# Nanobody variants against archaeal RNase P component 2

Target, archaeal RNase P component 2: MASKIKKLRLRPSARDRRRYFLVRARNEDVEKAILNYVGILGFARSAYMKVNLDAGDFKLEIGNGYIIGSCLVGSLDEVRAGLALVGIRVERVSGTLRGLKEKK

Starting nanobody, numbered sequentially along the chain: EVKLVESGGGLVQPGGSLRLSCAASGRTFSGLVMGWYRQTPGKQRDLVAGITRIGTTLYGDSVKGRFTISRDNTKNTVYLQMNSLKPEDTAVYYCAALSLNLGSGRGLKYWGQGTQVTVSS

This is the structural model for those sequences.
């Protein structure tokens, strides 16, 4: 019963689901912090990416110096840990870009 | 379905320099996290350097400051510039590509065939 296909469907977090988060940092510093903590293999598995915001694409207001990063949900805890080690605090987390609005 | 071909290895004197190249062919190159590893007989492969899609780098402690990894996405090539070479850098150097295969949800690691670097007087 634990076929690759069934296992993948039962664990969407390892395949499909992403988390989006707000951080005050340059993307290069975020990547370096993650790399230093999880190594090159862990970085690849996290599927970390900066979200590129064009004018009007995501009606989000982010403050000066902020970026939106994203990673697979299964890697979020280690991404947050790597960022915390260098003083980069994750300010909001959501499964959607819309959920990053200033709401609870 | 990514093929990696290393080149540029050889014999060099201590203090010398070499530049390794890794040409990638197959599917996409620009979405891959790339790395160089090295292996001496009887030991595990050690990470030498890694580089992300956008060029952020990571180095092993023993090579930091002497080696530089870079990539040229227009040529689908990753480079390792090795300066101030020491006898302990003697090894087979392997190029690696790391990707998340969306169809299977698994990260894949592809290896080249390796290129020998020998640092000896």
């Amino acid at each position: 019963m634990a076929s690759k296909i069934k296992k993948l469907r039962l664990r969407p977090s390892a395949r499909d689901r992403r988390r989006y988060f707000l951080v005050r940092a340059r993307n290069e510093d975020v990547e370096k912090a993650i790399l230093n903590y999880v190594g090159i293999l862990g970085f690849a598995r996290s599927a970390y990416m900066k979200v590129n915001l064009d004018a009007g694409d995501f009606k989000l207001e982010i403050g000066n110096g902020y970026i939106i990063g994203s990673c697979l949900v299964g890697s979020l805890d280690e991404v947050r840990a790597g960022l915390a080690l260098v003083g980069i605090r994750v300010e909001r987390v959501s499964g959607t870009l819309r959920g990053l609005k200033e709401k609870k | 379905e990514v093929k990696l071909v290393e080149s540029g290895g050889g014999l060099v004197q201590p203090g010398g320099s070499l530049r390794l190249s890794c040409a990638a062919s197959g599917r996409t190159f620009s979405g891959l996290v790339m790395g160089w590893y090295r292996q001496t007989p009887g030991k595990q492969r050690d990470l030498v350097a890694g580089i992300t899609r956008i060029g952020t780098t990571l180095y092993g402690d023993s090579v930091k400051g002497r080696f530089t990894i870079s990539r040229d996405n227009t040529k689908n090539t990753v480079y390792l510039q090795m300066n101030s070479l020491k006898p302990e850098d003697t090894a087979v150097y392997y190029c690696a590509a790391l990707s998340l295969n969306l169809g299977s949800g698994r990260g894949l690691k592809y290896w080249g065939q390796g290129t020998q670097v020998t640092v000896s007087s």

None of these binders was made or assayed; all structures and binding effects are predictions.

## Round 1: R53P

Binder R53, in CDR2, rested against target M49. Applied to this binder, R53P was predicted to be neutral, and the starting design remained the parent sequence. Proline made no lasting contact, and binder L98 and K109 lost their hold on target A44 and L41, respectively, suggesting that these contacts contributed little.

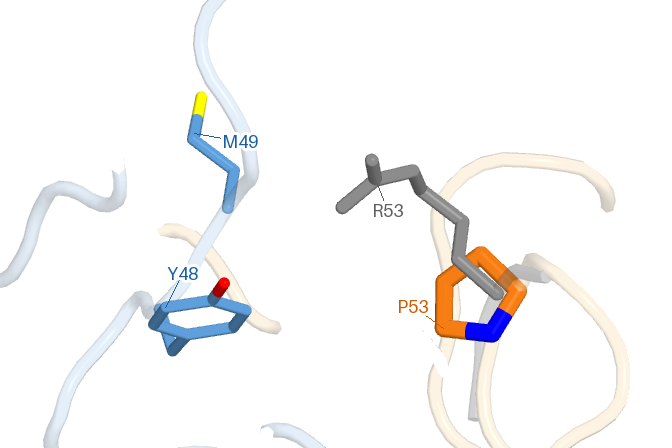
R53P beside target Y48 and M49, with the old side chain gray, the new one orange and target residues blue. Only one of the repeated predictions is pictured each time, with dashes for its possible hydrogen bonds; a bond that most other predictions lack is treated as absent in the text.

## Round 2: S104A and R106D

Neither of these CDR3 residues touched the target consistently. Predicted affinity went down, and the pair was dropped. The new residues made no stable contacts either, so contacts did not explain the loss.

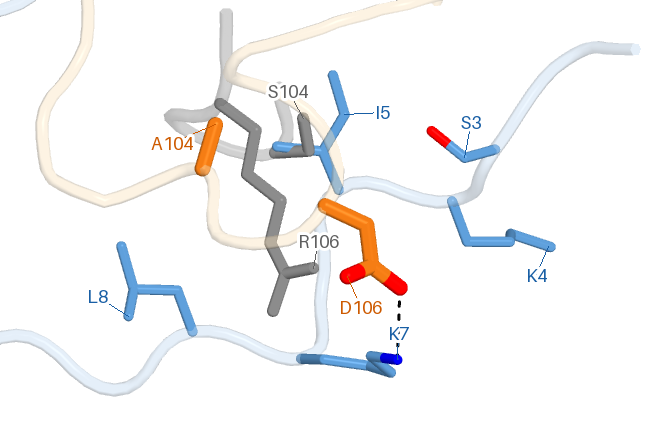
S104A and R106D with target S3, K4, I5, K7 and L8.

## Round 3: T57H

Binder T57, in CDR2, made a backbone hydrogen bond to target K32. The variant was no different from the parent sequence in modelled binding and was not kept. Histidine only grazed target K32 and L35, while binder L58 took over contact with L35 from binder T52 and T56, perhaps offsetting the losses.

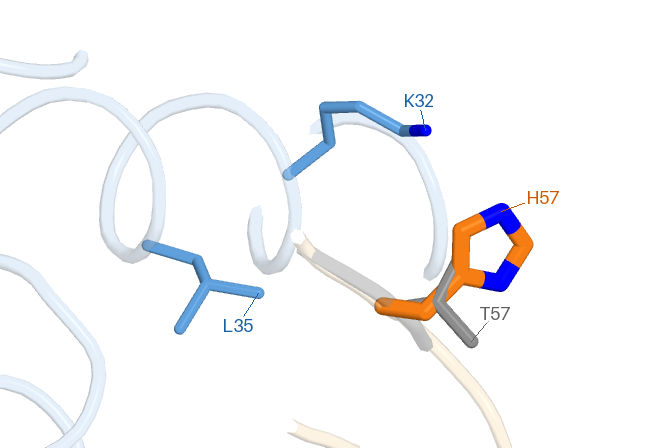
T57H with target K32 and L35.

## Round 4: R53D and T56W

In CDR2, R53 touched target M49, while T56 hydrogen-bonded to target E31 and lay against E31, K32 and L35. The computed change in binding was a large decrease, and both replacements were discarded. The variant could not be placed reliably. Tryptophan may have crowded the target helix, or aspartate may have been repelled by its acidic residues.

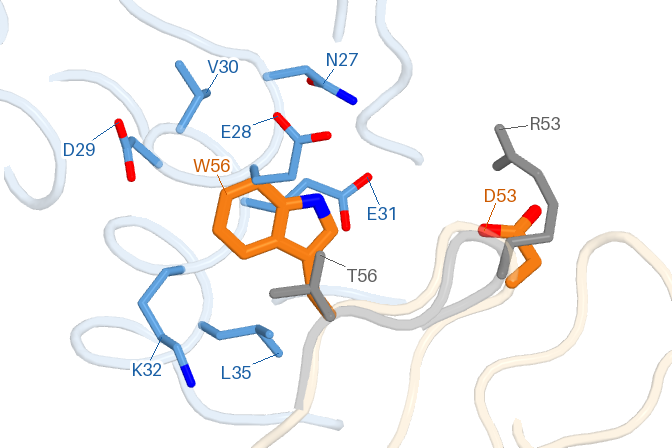
R53D and T56W laid onto the earlier pose, with target N27 through K32 and L35.

## Round 5: I54S

Binder I54, in CDR2, leaned on target E31. The I54S variant was expected to bind far better, and it became the parent sequence. Serine formed a hydrogen bond to E31, and the binder shifted position. A small hydroxyl probably suited the charged carboxylate better than a branched hydrocarbon did.

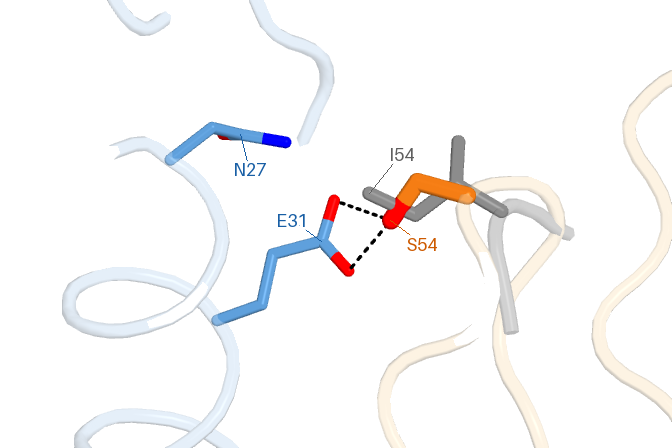
I54S with target N27 and E31.

## Round 6: L102F

Binder L102, in CDR3, only brushed target D16. The replacement was predicted to be neutral for binding and was left out. Phenylalanine settled against target L72 in an altered pose, but that hydrophobic contact apparently brought no net benefit.

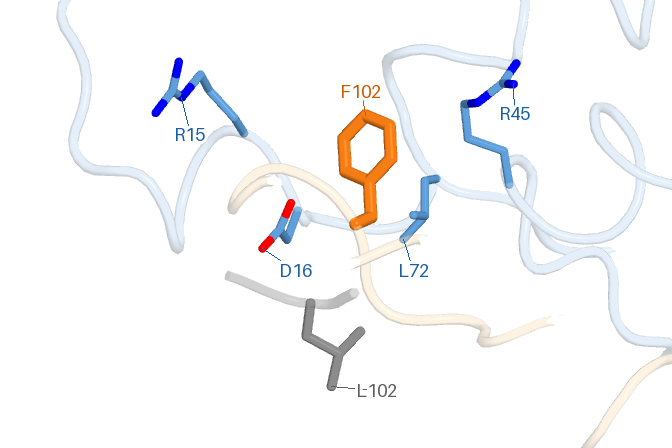
L102F with target R15, D16, R45 and L72.

## Round 7: G107S

Binder G107, in CDR3, made marginal contact with target R45. Predicted affinity stayed flat, so glycine remained. The pose moved, and serine skimmed target L41, A44 and R45. It was probably too small or polar to gain much from that largely nonpolar patch.

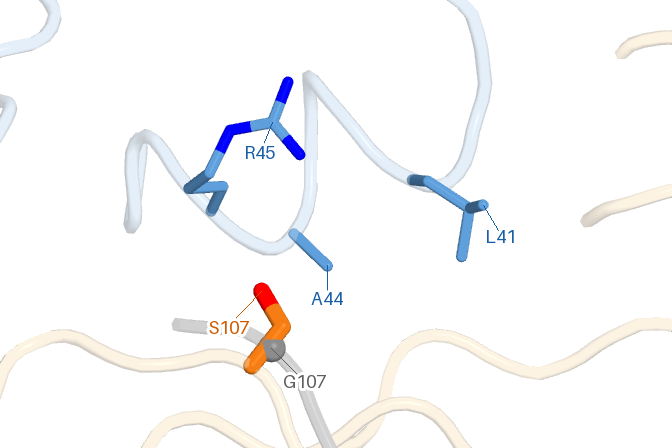
G107S with target L41, A44 and R45.

## Round 8: G31S and R53P

In the parent sequence, neither G31 in CDR1 nor R53 in CDR2 had a persistent target contact. The double variant was modelled as a stronger binder, and both replacements were carried forward. Neither new residue engaged the target, but the pose shifted and binder L100 met target L72.

Both replacements restrict backbone freedom, which may have steadied the loops. R53P alone had been neutral on an earlier background and G31S was never tried alone, so neither could be given the credit.

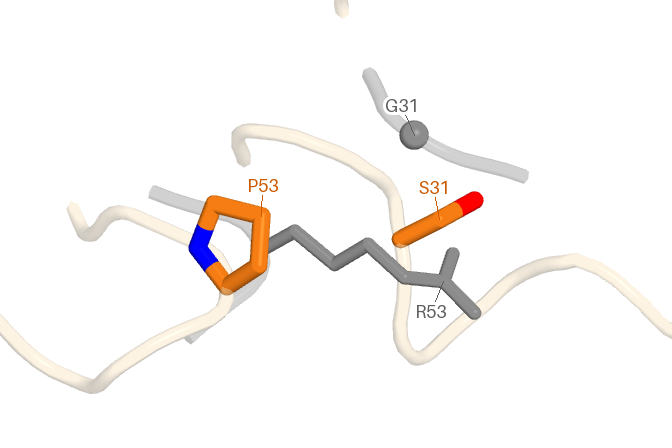
G31S and R53P, with no target residue near enough to draw.

## Round 9: V33Y

Binder V33, in CDR1, nestled against target I40, F43 and A44. Computed binding fell sharply, and valine was retained. No dependable pose emerged. A site that accommodated compact valine probably lacked room for tyrosine's ring and hydroxyl.

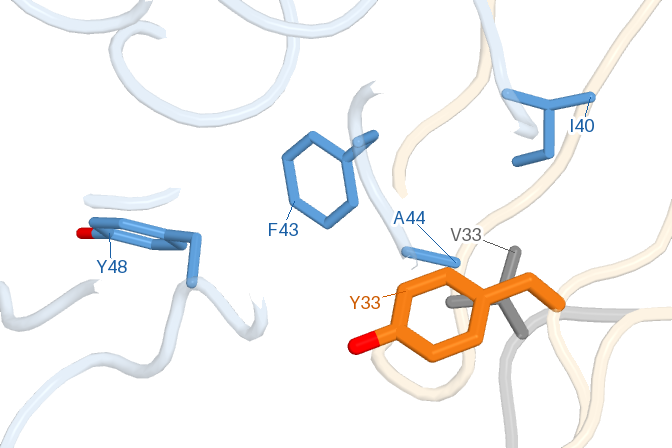
V33Y with target I40, F43, A44 and Y48.

## Round 10: T28A

Binder T28, in CDR1, had no regular partner on the target. The variant was expected to bind about equally well and was not adopted. Alanine found no partner either, consistent with a position outside the interface.

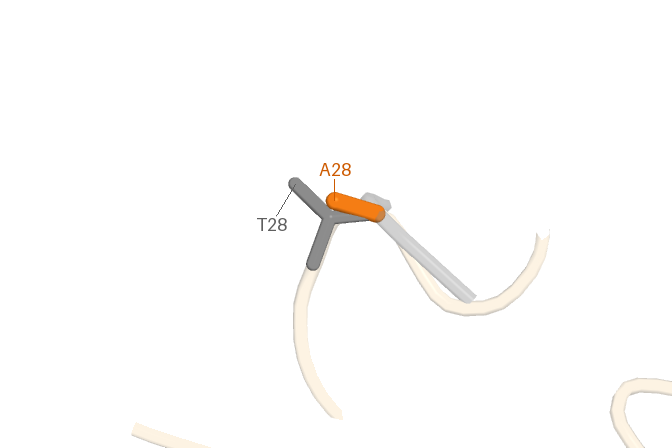
T28A, with no target residue within drawing range.

## Round 11: T56D and T57V

In CDR2, T56 hydrogen-bonded to target E31 and pressed against E31, K32 and L35, while T57 made a backbone hydrogen bond to target K32. Together, the replacements were predicted to be highly detrimental, and they were rejected. The bound arrangement became uncertain. Aspartate would put negative charge beside target E31 and remove a hydrogen-bond donor, a plausible cause, although valine's share was not isolated.

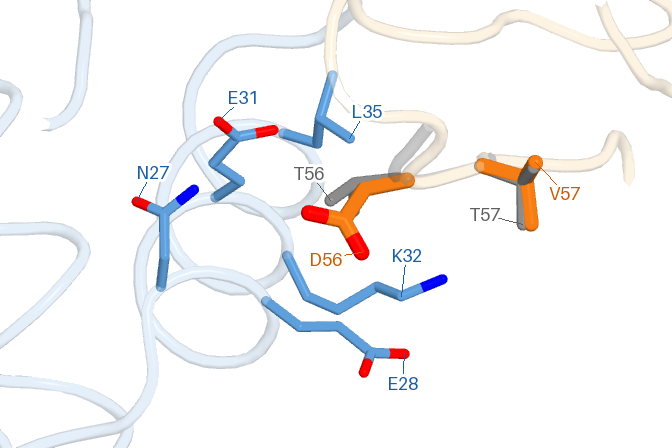
T56D and T57V laid onto the earlier pose, with target N27, E28, E31, K32 and L35.

## Round 12: S54L

Binder S54, in CDR2, hydrogen-bonded to target E31. Predicted affinity dropped, so serine stayed. Leucine lost the bond and made only glancing contact with target N27 and E31. Like isoleucine, it offered no side-chain donor, supporting the inference that this position favored a small polar partner for the glutamate.

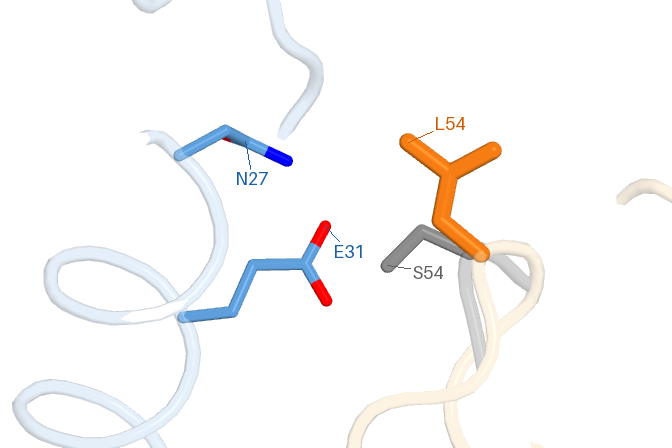
S54L with target N27 and E31, the old binder laid onto the new pose.

## Round 13: G107V

In the current parent sequence, G107 in CDR3 had no sustained target contact. The computed change in binding was an increase, and G107V joined the parent sequence. Valine fitted against target L41, A44 and R45. Binder Y37 and L58 gained contact with target I40 as binder V33 lost it, and binder L100 left target L72.

Valine probably covered nonpolar surface, including the hydrocarbon stem of target R45, that glycine could not fill and serine had only skimmed.

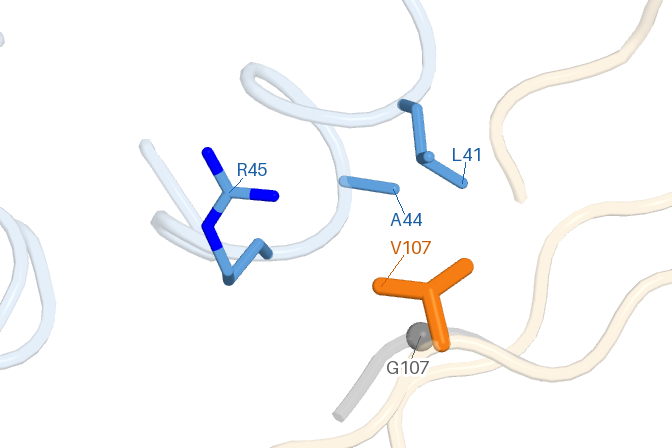
G107V with target L41, A44 and R45.

## Round 14: M34L

Binder M34, in CDR1, did not consistently reach the target. The variant was expected to bind about as well as the parent sequence, which stayed unchanged. Leucine lightly touched target I40, and binder V33 regained its contact there, apparently adding little.

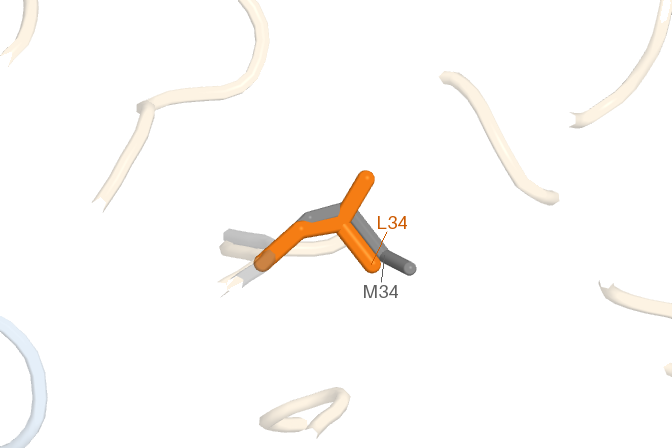
M34L, with no target residue close enough to show.

## Round 15: G105A

Binder G105, in CDR3, just reached target R45. By prediction, the variant bound about equally, and it was set aside. Alanine kept the same faint contact, so its methyl group seemed to find nothing useful to cover.

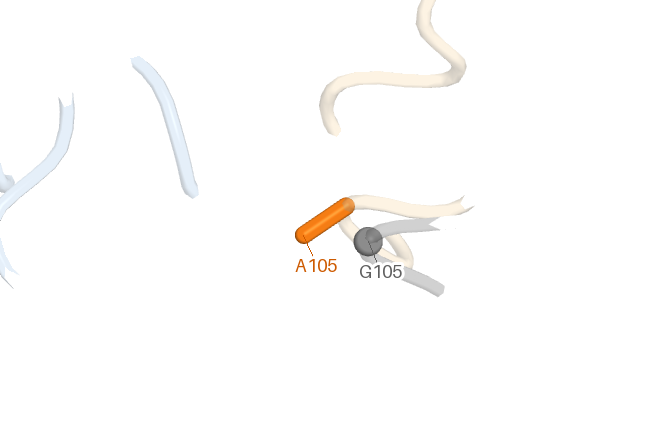
G105A, with no target residue near enough to appear.

## Round 16: G50R and G103L

Binder G50, in CDR2, grazed target I40, and G103, in CDR3, made a backbone hydrogen bond to target R15. Applied to this binder, the pair was predicted to be severely detrimental, and both glycines were kept. The variant had no reliable placement. Arginine may have crowded target I40, or leucine may have distorted the loop reaching target R15; the two effects could not be separated.

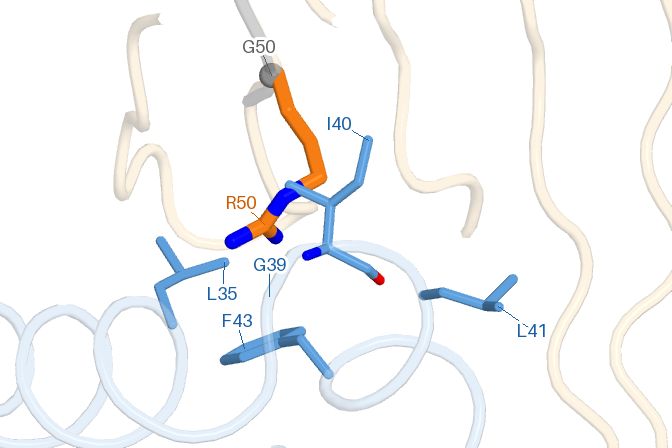
G50R laid onto the earlier pose, with target L35, G39, I40, L41 and F43.

## The resulting nanobody

The best design in the series carried G31S, R53P, I54S and G107V. It was predicted to bind far better than the starting nanobody, with a confidently modelled interface.

Its sequence: EVKLVESGGGLVQPGGSLRLSCAASGRTFSSLVMGWYRQTPGKQRDLVAGITPSGTTLYGDSVKGRFTISRDNTKNTVYLQMNSLKPEDTAVYYCAALSLNLGSGRVLKYWGQGTQVTVSS

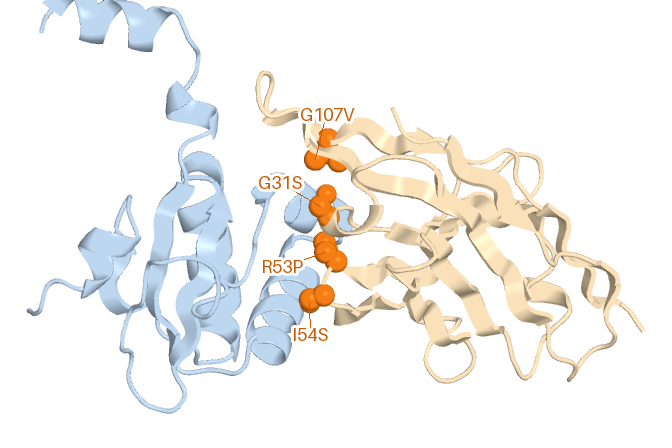
The whole final complex, with the target pale blue, the binder pale orange and side chains that differ from the start as orange spheres.

## What this target wants from a binder

The predictions favored small hydrogen-bond donors around target E31, supplied by binder T52, S54 and T56. Backbone hydrogen bonds also linked binder T57 to target K32 and binder G103 to target R15, although the former was once lost without a predicted penalty.

They also favored nonpolar cover for the helical patch from target I40 to R45. Binder V33 met target F43 and A44, while binder Y37, L47 and L58 gathered around target I40. From CDR3, L98 covered target I40, L41 and A44, L100 met target R45, and V107 spanned target L41, A44 and R45. Valine was the best residue tried at both binder positions 33 and 107. Binder S31 and P53 were favored as a pair, despite making no lasting contacts.

The predictions argued against large aliphatic residues at binder position 54 and tyrosine at 33. They also disfavored tryptophan or aspartate at 56, large replacements for glycines 50 and 103, and S104A with R106D, though each of those warnings came from paired replacements.